The target is an NAD(P)-binding domain-containing protein from Streptococcus.

Target sequence: MKIKRLIFISSVGSLNEVTQPFSRIALAAFKKLNPGYIEMHQRLVKVIESSDFDYTIIRPGSLINADKIAYSITHRDEPFKGLFVSRKSVADFVVNIIKSPNSYIQENIGLAE

Starting nanobody binder, numbered sequentially like the target: EVQLVESGGGLVQAGGSLRLSCAASGFTFPIKKTYWYRQAPGKEREWVAAITSRGITSYADSVKGRFTISRDNSKNTVYLQMNSLKPEDTAVYYCNVLSVSDDGGVTSYWGQGTQVTVSS

Every structure and binding effect described here is a computer prediction, not a measurement.

## Mutant 1

Incorporating S99T/S108R is predicted to reduce affinity sharply relative to the starting design, our first template. In CDR3, the binder's S99 has no lasting contact, while its S108 hydrogen-bonds to target R76 and D77. An arginine at 108 could pair with D77 but could also be repelled by R76. The mutant cannot be placed reliably on the target, so neither possibility can be checked.

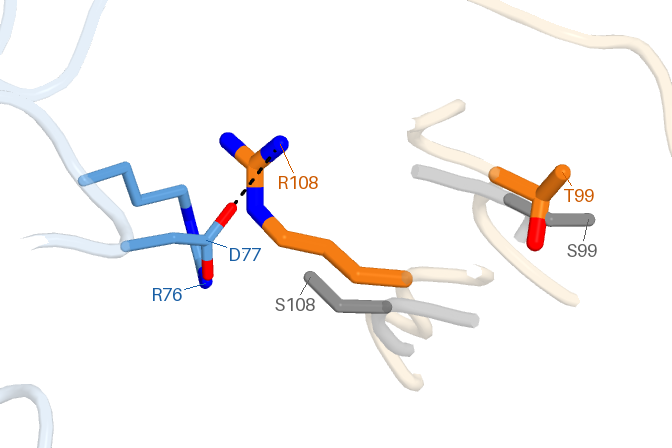
S99T/S108R near target R76 and D77, with old side chains in gray, new ones in orange and target residues in blue. Only one of the repeated predictions is pictured each time, with dashes for its possible hydrogen bonds; only those that persist from model to model count as bonds in the text.

## Mutant 2

The L98K/S108R variant is assessed next, and its predicted binding is stronger than the template's. In CDR3, L98 rests against target R76, whereas K98 hydrogen-bonds to target Y55 and to both the side chain and backbone of Q106. R108 gives up the serine's hydrogen bonds and only grazes target D77 and E107.

The binder also shifts. Its Y35 now packs against and hydrogen-bonds to target E107, its K32 trades the backbones of target E49 and S51 for that of S50, and its K33 releases the Q106 backbone. Since S108R also appears in mutant 1, the lysine's reach into a polar site is the likelier source of the gain, though it is not tested alone. This mutant becomes the template.

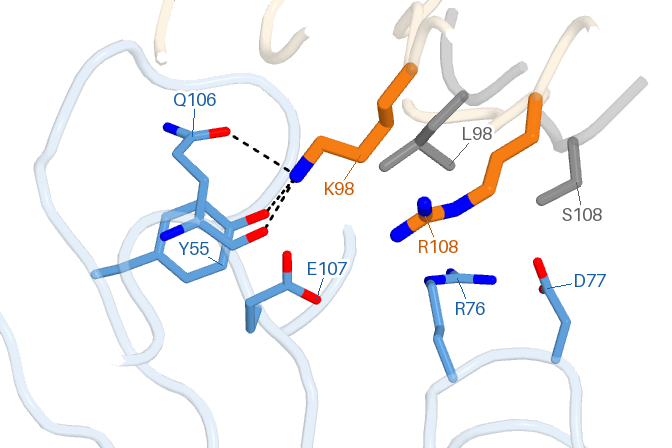
L98K/S108R with target Y55, R76, D77, Q106 and E107.

## Mutant 3

For the binder in complex with the target, T52L/R54Y is predicted to be a strongly affinity-reducing change. In the template's CDR2, T52 packs against target I105, and R54 forms a salt bridge with target D54 while lying against the like-charged K4. Tyrosine would remove that repulsion but also the salt bridge, and leucine needs more room than threonine. Either could matter, but no dependable complex emerges to show which.

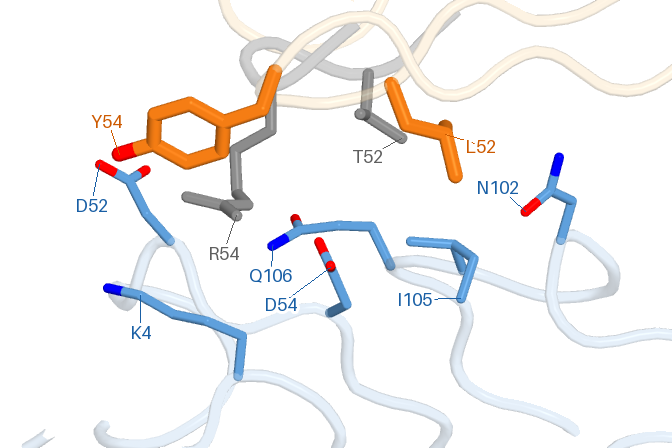
T52L/R54Y laid onto the template's pose, with target K4, D52, D54 and I105.

## Mutant 4

Computational scoring of K32N/Y35L places it far below the template. Both positions are in CDR1, where K32 bonds to the target's S50 backbone and pairs with its D52, and Y35 holds target E107. Asparagine lacks lysine's charge and reach, and leucine has no hydroxyl to offer a carboxylate. Losing these polar anchors may be why the model finds no convincing placement.

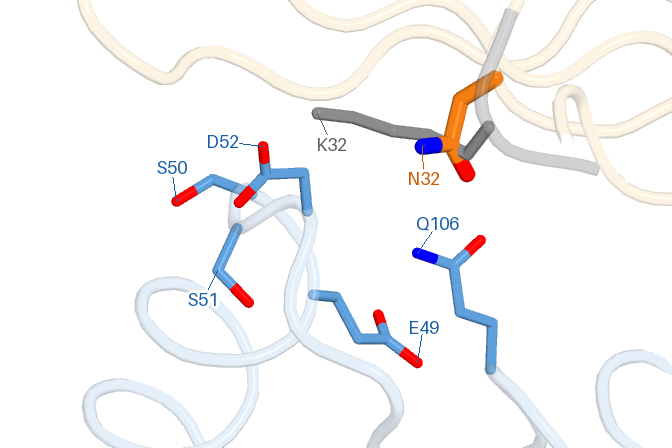
K32N with target E49, S50, S51 and D52.

## Mutant 5

K32P/K33R/I56N/V100L, applied to this binder, is expected to yield a much looser binder of the target. In the template, K32 and K33 form salt bridges with target D52 and E107, I56 lies against target D54, N102 and I105, and V100 packs on target S50. Proline removes a charge and constrains CDR1, asparagine makes a hydrophobic contact polar, and the other replacements add bulk. The binding mode is unresolved, and the loss cannot be assigned to any one replacement.

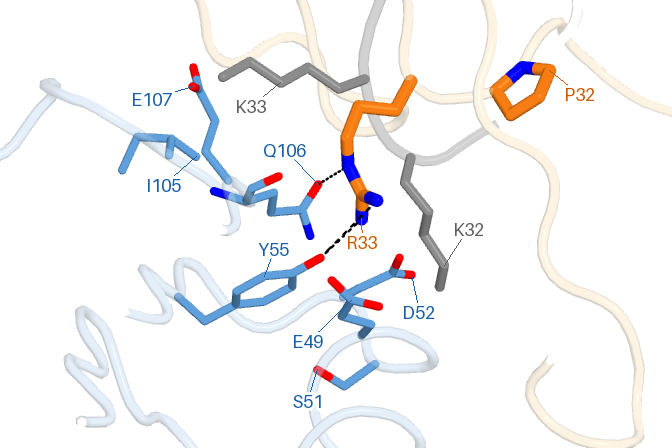
K32P/K33R with target E49, D52, I105 and E107.

## Mutant 6

Incorporating Y35H/S53G/T57D/S58G is predicted to lower affinity greatly. The shorter H35 only brushes target E107, which the tyrosine holds firmly. In CDR2, D57 loses the backbone hydrogen bond that T57 makes to target N102, and the glycines give up the serines' faint contacts with target D52 and N102.

The binder shifts, gaining contacts from K33 to target Q106 and from framework Y37 to target D77, while K32, I56 and K98 each lose part of their hold. The new contacts apparently do not compensate.

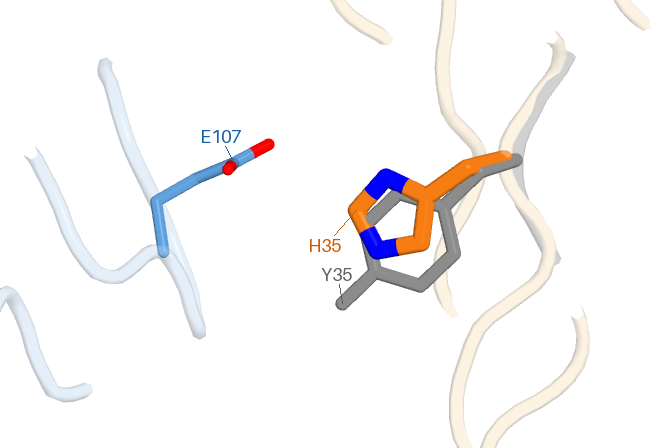
Y35H and target E107, with the old binder laid onto the new pose.

## Mutant 7

For S53G/R108V, predicted binding is far weaker than the template's. The binder's S53 hardly meets target D52, and G53 makes no lasting contact. R108 and V108 both merely skim the region of target D77. These small local differences do not explain so large a drop.

The effect may be indirect. Although the binder's K32 gains a bond to the target's S51 backbone, Y35 no longer packs on target E107, T57 lets go of target N102, and K98 loses the target's Q106 side chain.

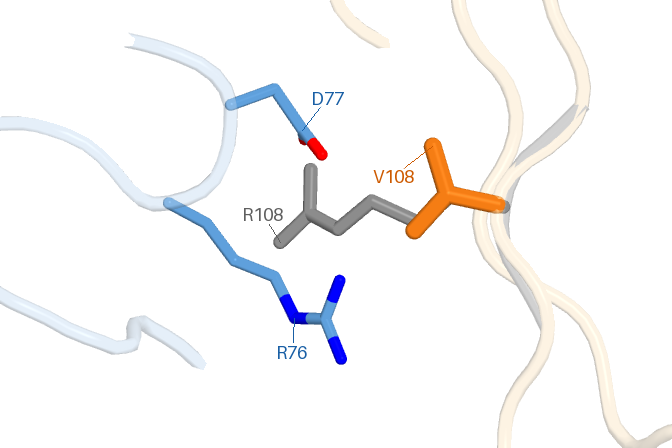
R108V near target R76 and D77, with the old binder laid onto the new pose.

## Mutant 8

In the modelled complex, Y35W/R54K/K98V/V106A is a severely affinity-reducing change. Valine cannot supply the hydrogen bonds that K98 makes to target Y55 and Q106, and tryptophan lacks the hydroxyl that Y35 can offer target E107. Alanine trims the surface that V106 lays against target E49 and R76. Lysine preserves the charge facing target D54, but not arginine's broad guanidinium group. With no trustworthy pose, these remain possible causes only.

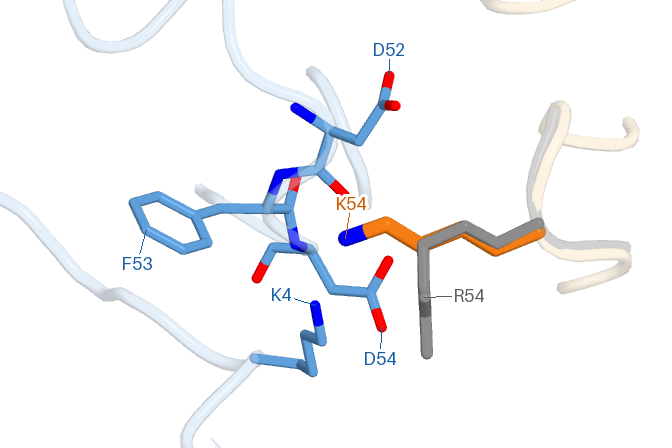
R54K laid onto the template's pose, with target K4, D52, F53 and D54.

## Mutant 9

Scoring of S53K/T57I/S99T/D103S places its predicted affinity above the template's. Where the binder's S53 scarcely reaches target D52, K53 packs against it and forms a salt bridge. The neighboring R54 also gains packing on target D54.

The other replacements change little. I57 keeps the bond to target N102, which uses the binder's backbone, T99 makes no lasting contact, and S103, like the aspartate before it, only grazes target K46. An extra positive charge beside an acidic patch is the most plausible explanation, although S53K is not isolated here. S99T, also present in mutant 1, is evidently tolerated in this setting. All four replacements pass into the new template.

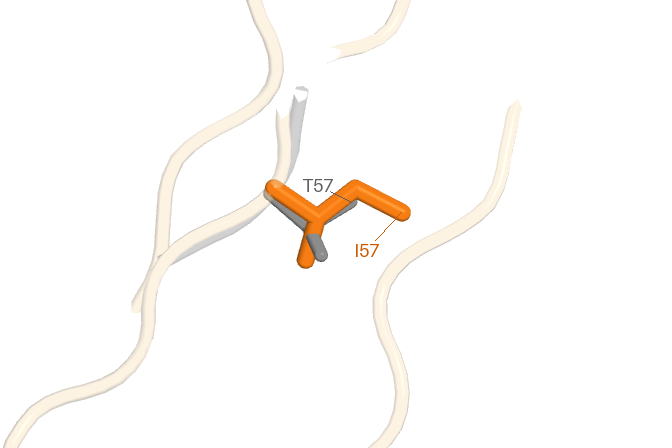
T57I, with no target residue close enough to be drawn.

## Mutant 10

K33F/R54D is predicted to yield a far looser binder. The template's K33 bonds to the target's I105 backbone and pairs with its E107, and phenylalanine can do neither. An aspartate at binder position 54 would face target D52 and D54 with a like charge. Removing both salt bridges while adding repulsion probably explains why no reliable complex forms in the model.

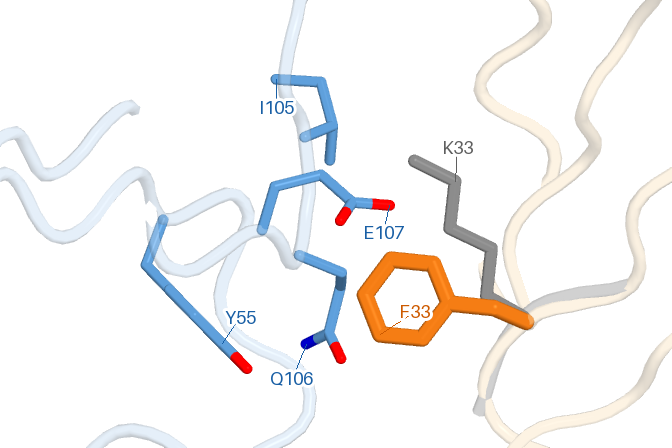
K33F laid onto the template's pose, with target Y55, I105, Q106 and E107.

## Mutant 11

Incorporating K53S/I56Y is expected to cut affinity substantially, and the binder's placement becomes uncertain. Serine gives up the salt bridge from K53 to target D52, while tyrosine puts a large ring where I56 fits against target N102 and I105. The previous template has a well-defined pose with S53, so suspicion falls mainly on crowding by the tyrosine.

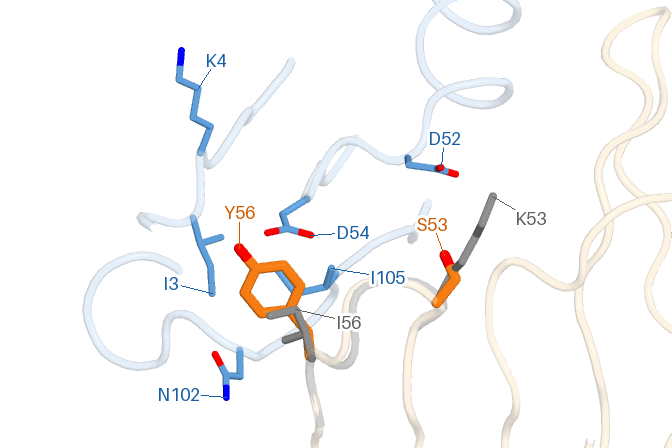
K53S/I56Y laid onto the template's pose, with target D52, D54, N102 and I105.

## Mutant 12

The R54P/I57E/G104R/R108G variant has much weaker predicted binding than the template. Proline removes the binder's salt bridge to target D54 and restricts the CDR2 backbone, close to where I57 bonds to target N102. Glutamate adds negative charge to that same loop. In CDR3, G104 lightly touches target K46 and S50, so arginine could meet a like charge, while R108 has only a slight contact with target D77 to lose. No credible pose is available to separate these effects.

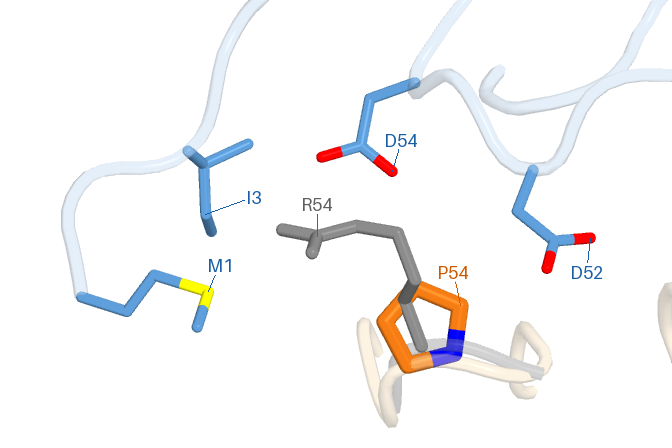
R54P laid onto the template's pose, with target M1, I3, D52 and D54.

## Mutant 13

K33R/Y35Q is predicted to be an affinity-reducing change, though a milder one than the preceding losses. R33 keeps the lysine's bonds to target E107 and the I105 backbone, and adds one to the Q106 backbone. Q35, however, abandons E107 and only brushes target D77.

The binder shifts so that framework Y37 meets target D77 and E78. Meanwhile its K32 loses the bond to target S50, and its T52 and K53 stop packing on target I105 and D52. This suggests that the ring at 35 helps set the position of the whole binder, although the arginine may also drive the shift.

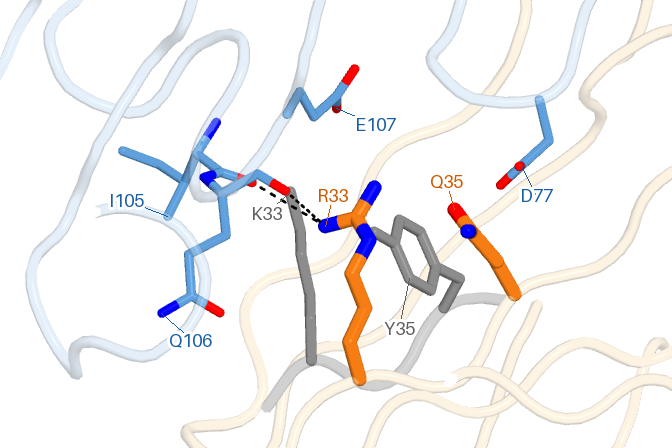
K33R/Y35Q with target D77, I105, Q106 and E107.

## Mutant 14

Computed scoring of I56L/V106T puts it far below the template. L56 still packs on target I105 but loses N102, and T106 still packs on target E49 but loses R76. The binder's K53 and R54 also stop packing on target D52. Its K32 moves from the target's S50 backbone to that of S51, and its G105 gains a backbone bond to target K46. Both replacements preserve size, so branching at 56 or polarity at 106 may matter more than volume.

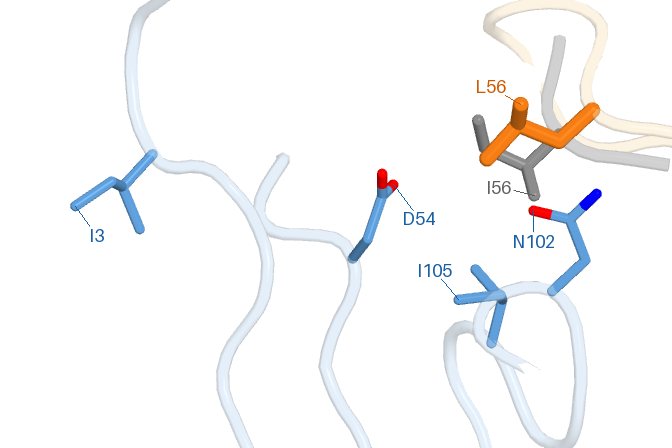
I56L with target I3, D54, N102 and I105.

## Mutant 15

Y35F/R54N, applied to the template, yields a much looser binder in the prediction. F35 keeps the ring but lacks the hydroxyl, and it hardly contacts target E107. N54 hydrogen-bonds to target D54 and the D52 backbone, but the arginine's salt bridge and packing are gone. The rest of the interface is essentially unchanged, which points to the hydroxyl, the arginine or both as important in their own right.

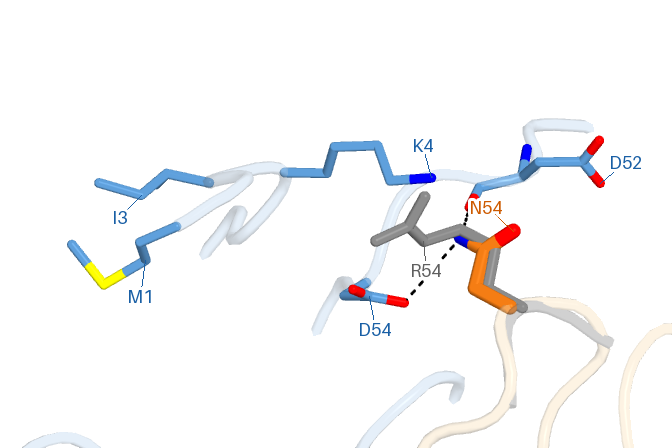
R54N with target K4, D52 and D54.

## Mutant 16

Incorporating K32S/K33R/K98P/V100Y is predicted to weaken binding greatly, and the binder adopts a different pose. S32 has no lasting contact in place of the lysine's hold on target S50 and D52. R33 leaves target I105 and E107 for E49 and Y55, close to the like-charged R76. P98 rests on target R76 without the lysine's hydrogen bonds to Y55 and Q106.

Where V100 packs on target E49 and S50, Y100 packs on K46 and E49 and hydrogen-bonds to E49 and R76. These fresh contacts seem a poor exchange for the anchoring that the lysines provide.

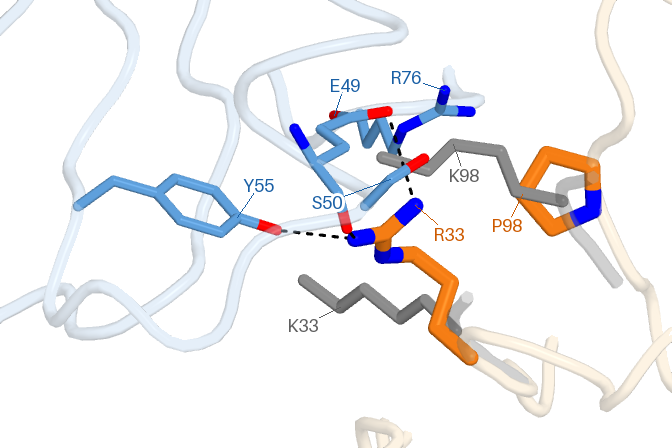
K33R/K98P with target E49, S50, Y55 and R76, the old binder laid onto the new pose.

## Mutant 17

For Y35D/K53R/R54P/I56L, computed binding is far weaker than the template's, with no dependable placement. Aspartate would set a negative charge where Y35 meets target E107, and proline removes the salt bridge to target D54. Leucine reshapes the contact with target N102 and I105, as in mutant 14. R53 could still pair with target D52, but its effect cannot be judged in this company.

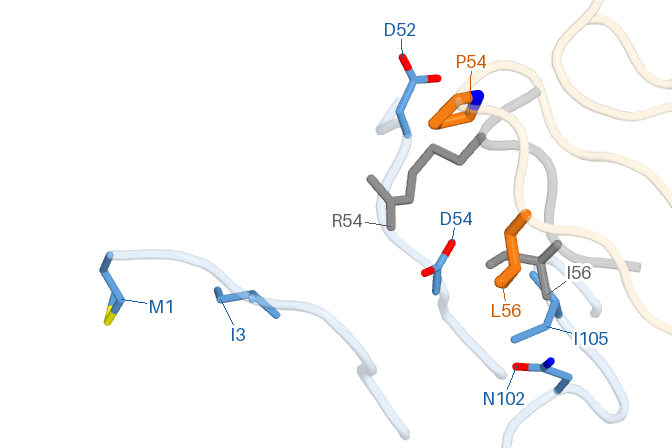
R54P/I56L with target D52, D54, N102 and I105.

## What the target wants from a binder

The best design is mutant 9, which carries S53K/T57I/L98K/S99T/D103S/S108R relative to the start. Its predicted binding is far better than the starting design's, and its modelled interface is of moderate confidence.

Final sequence: EVQLVESGGGLVQAGGSLRLSCAASGFTFPIKKTYWYRQAPGKEREWVAAITKRGIISYADSVKGRFTISRDNSKNTVYLQMNSLKPEDTAVYYCNVKTVSDSGGVTRYWGQGTQVTVSS

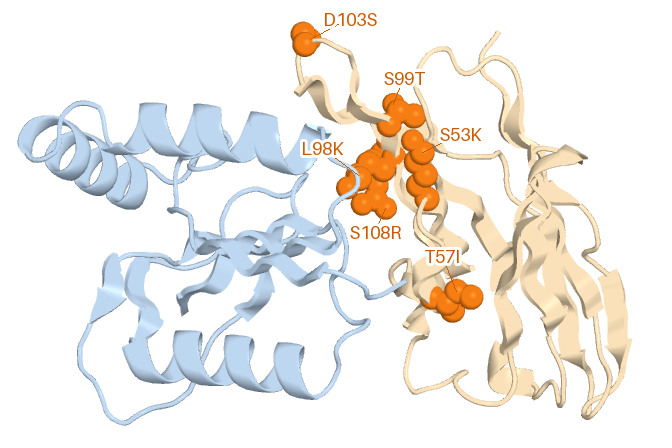
The whole final complex, with the target in pale blue, the binder in pale orange and side chains that differ from the start as orange spheres.

The predictions favor long, positively charged side chains facing the target's acidic residues: binder K32 and K53 at target D52, R54 at target D54, and K33 at target E107. They also favor well-placed hydrogen-bond donors, with Y35 at target E107 and K98 at target Y55 and Q106.

Compact side chains supply the favored packing, with binder T52 against target I105, I56 against N102 and I105, and V100 and V106 around E49. Position 57 bonds to target N102 through its backbone and accepts threonine or isoleucine. Positions 99 and 103 contribute little directly. R108 also makes little contact, yet both mutants that replace it fare badly.

The predictions argue against neutral or acidic replacements for the charged anchors, proline at those sites, losing the tyrosine at 35, and reshaping I56. Even conservative swaps such as K33R, R54K and I56L appear only in mutants predicted to bind less well. Because every mutant combines replacements, these preferences are inferences from the overall pattern, and no single residue's contribution is established.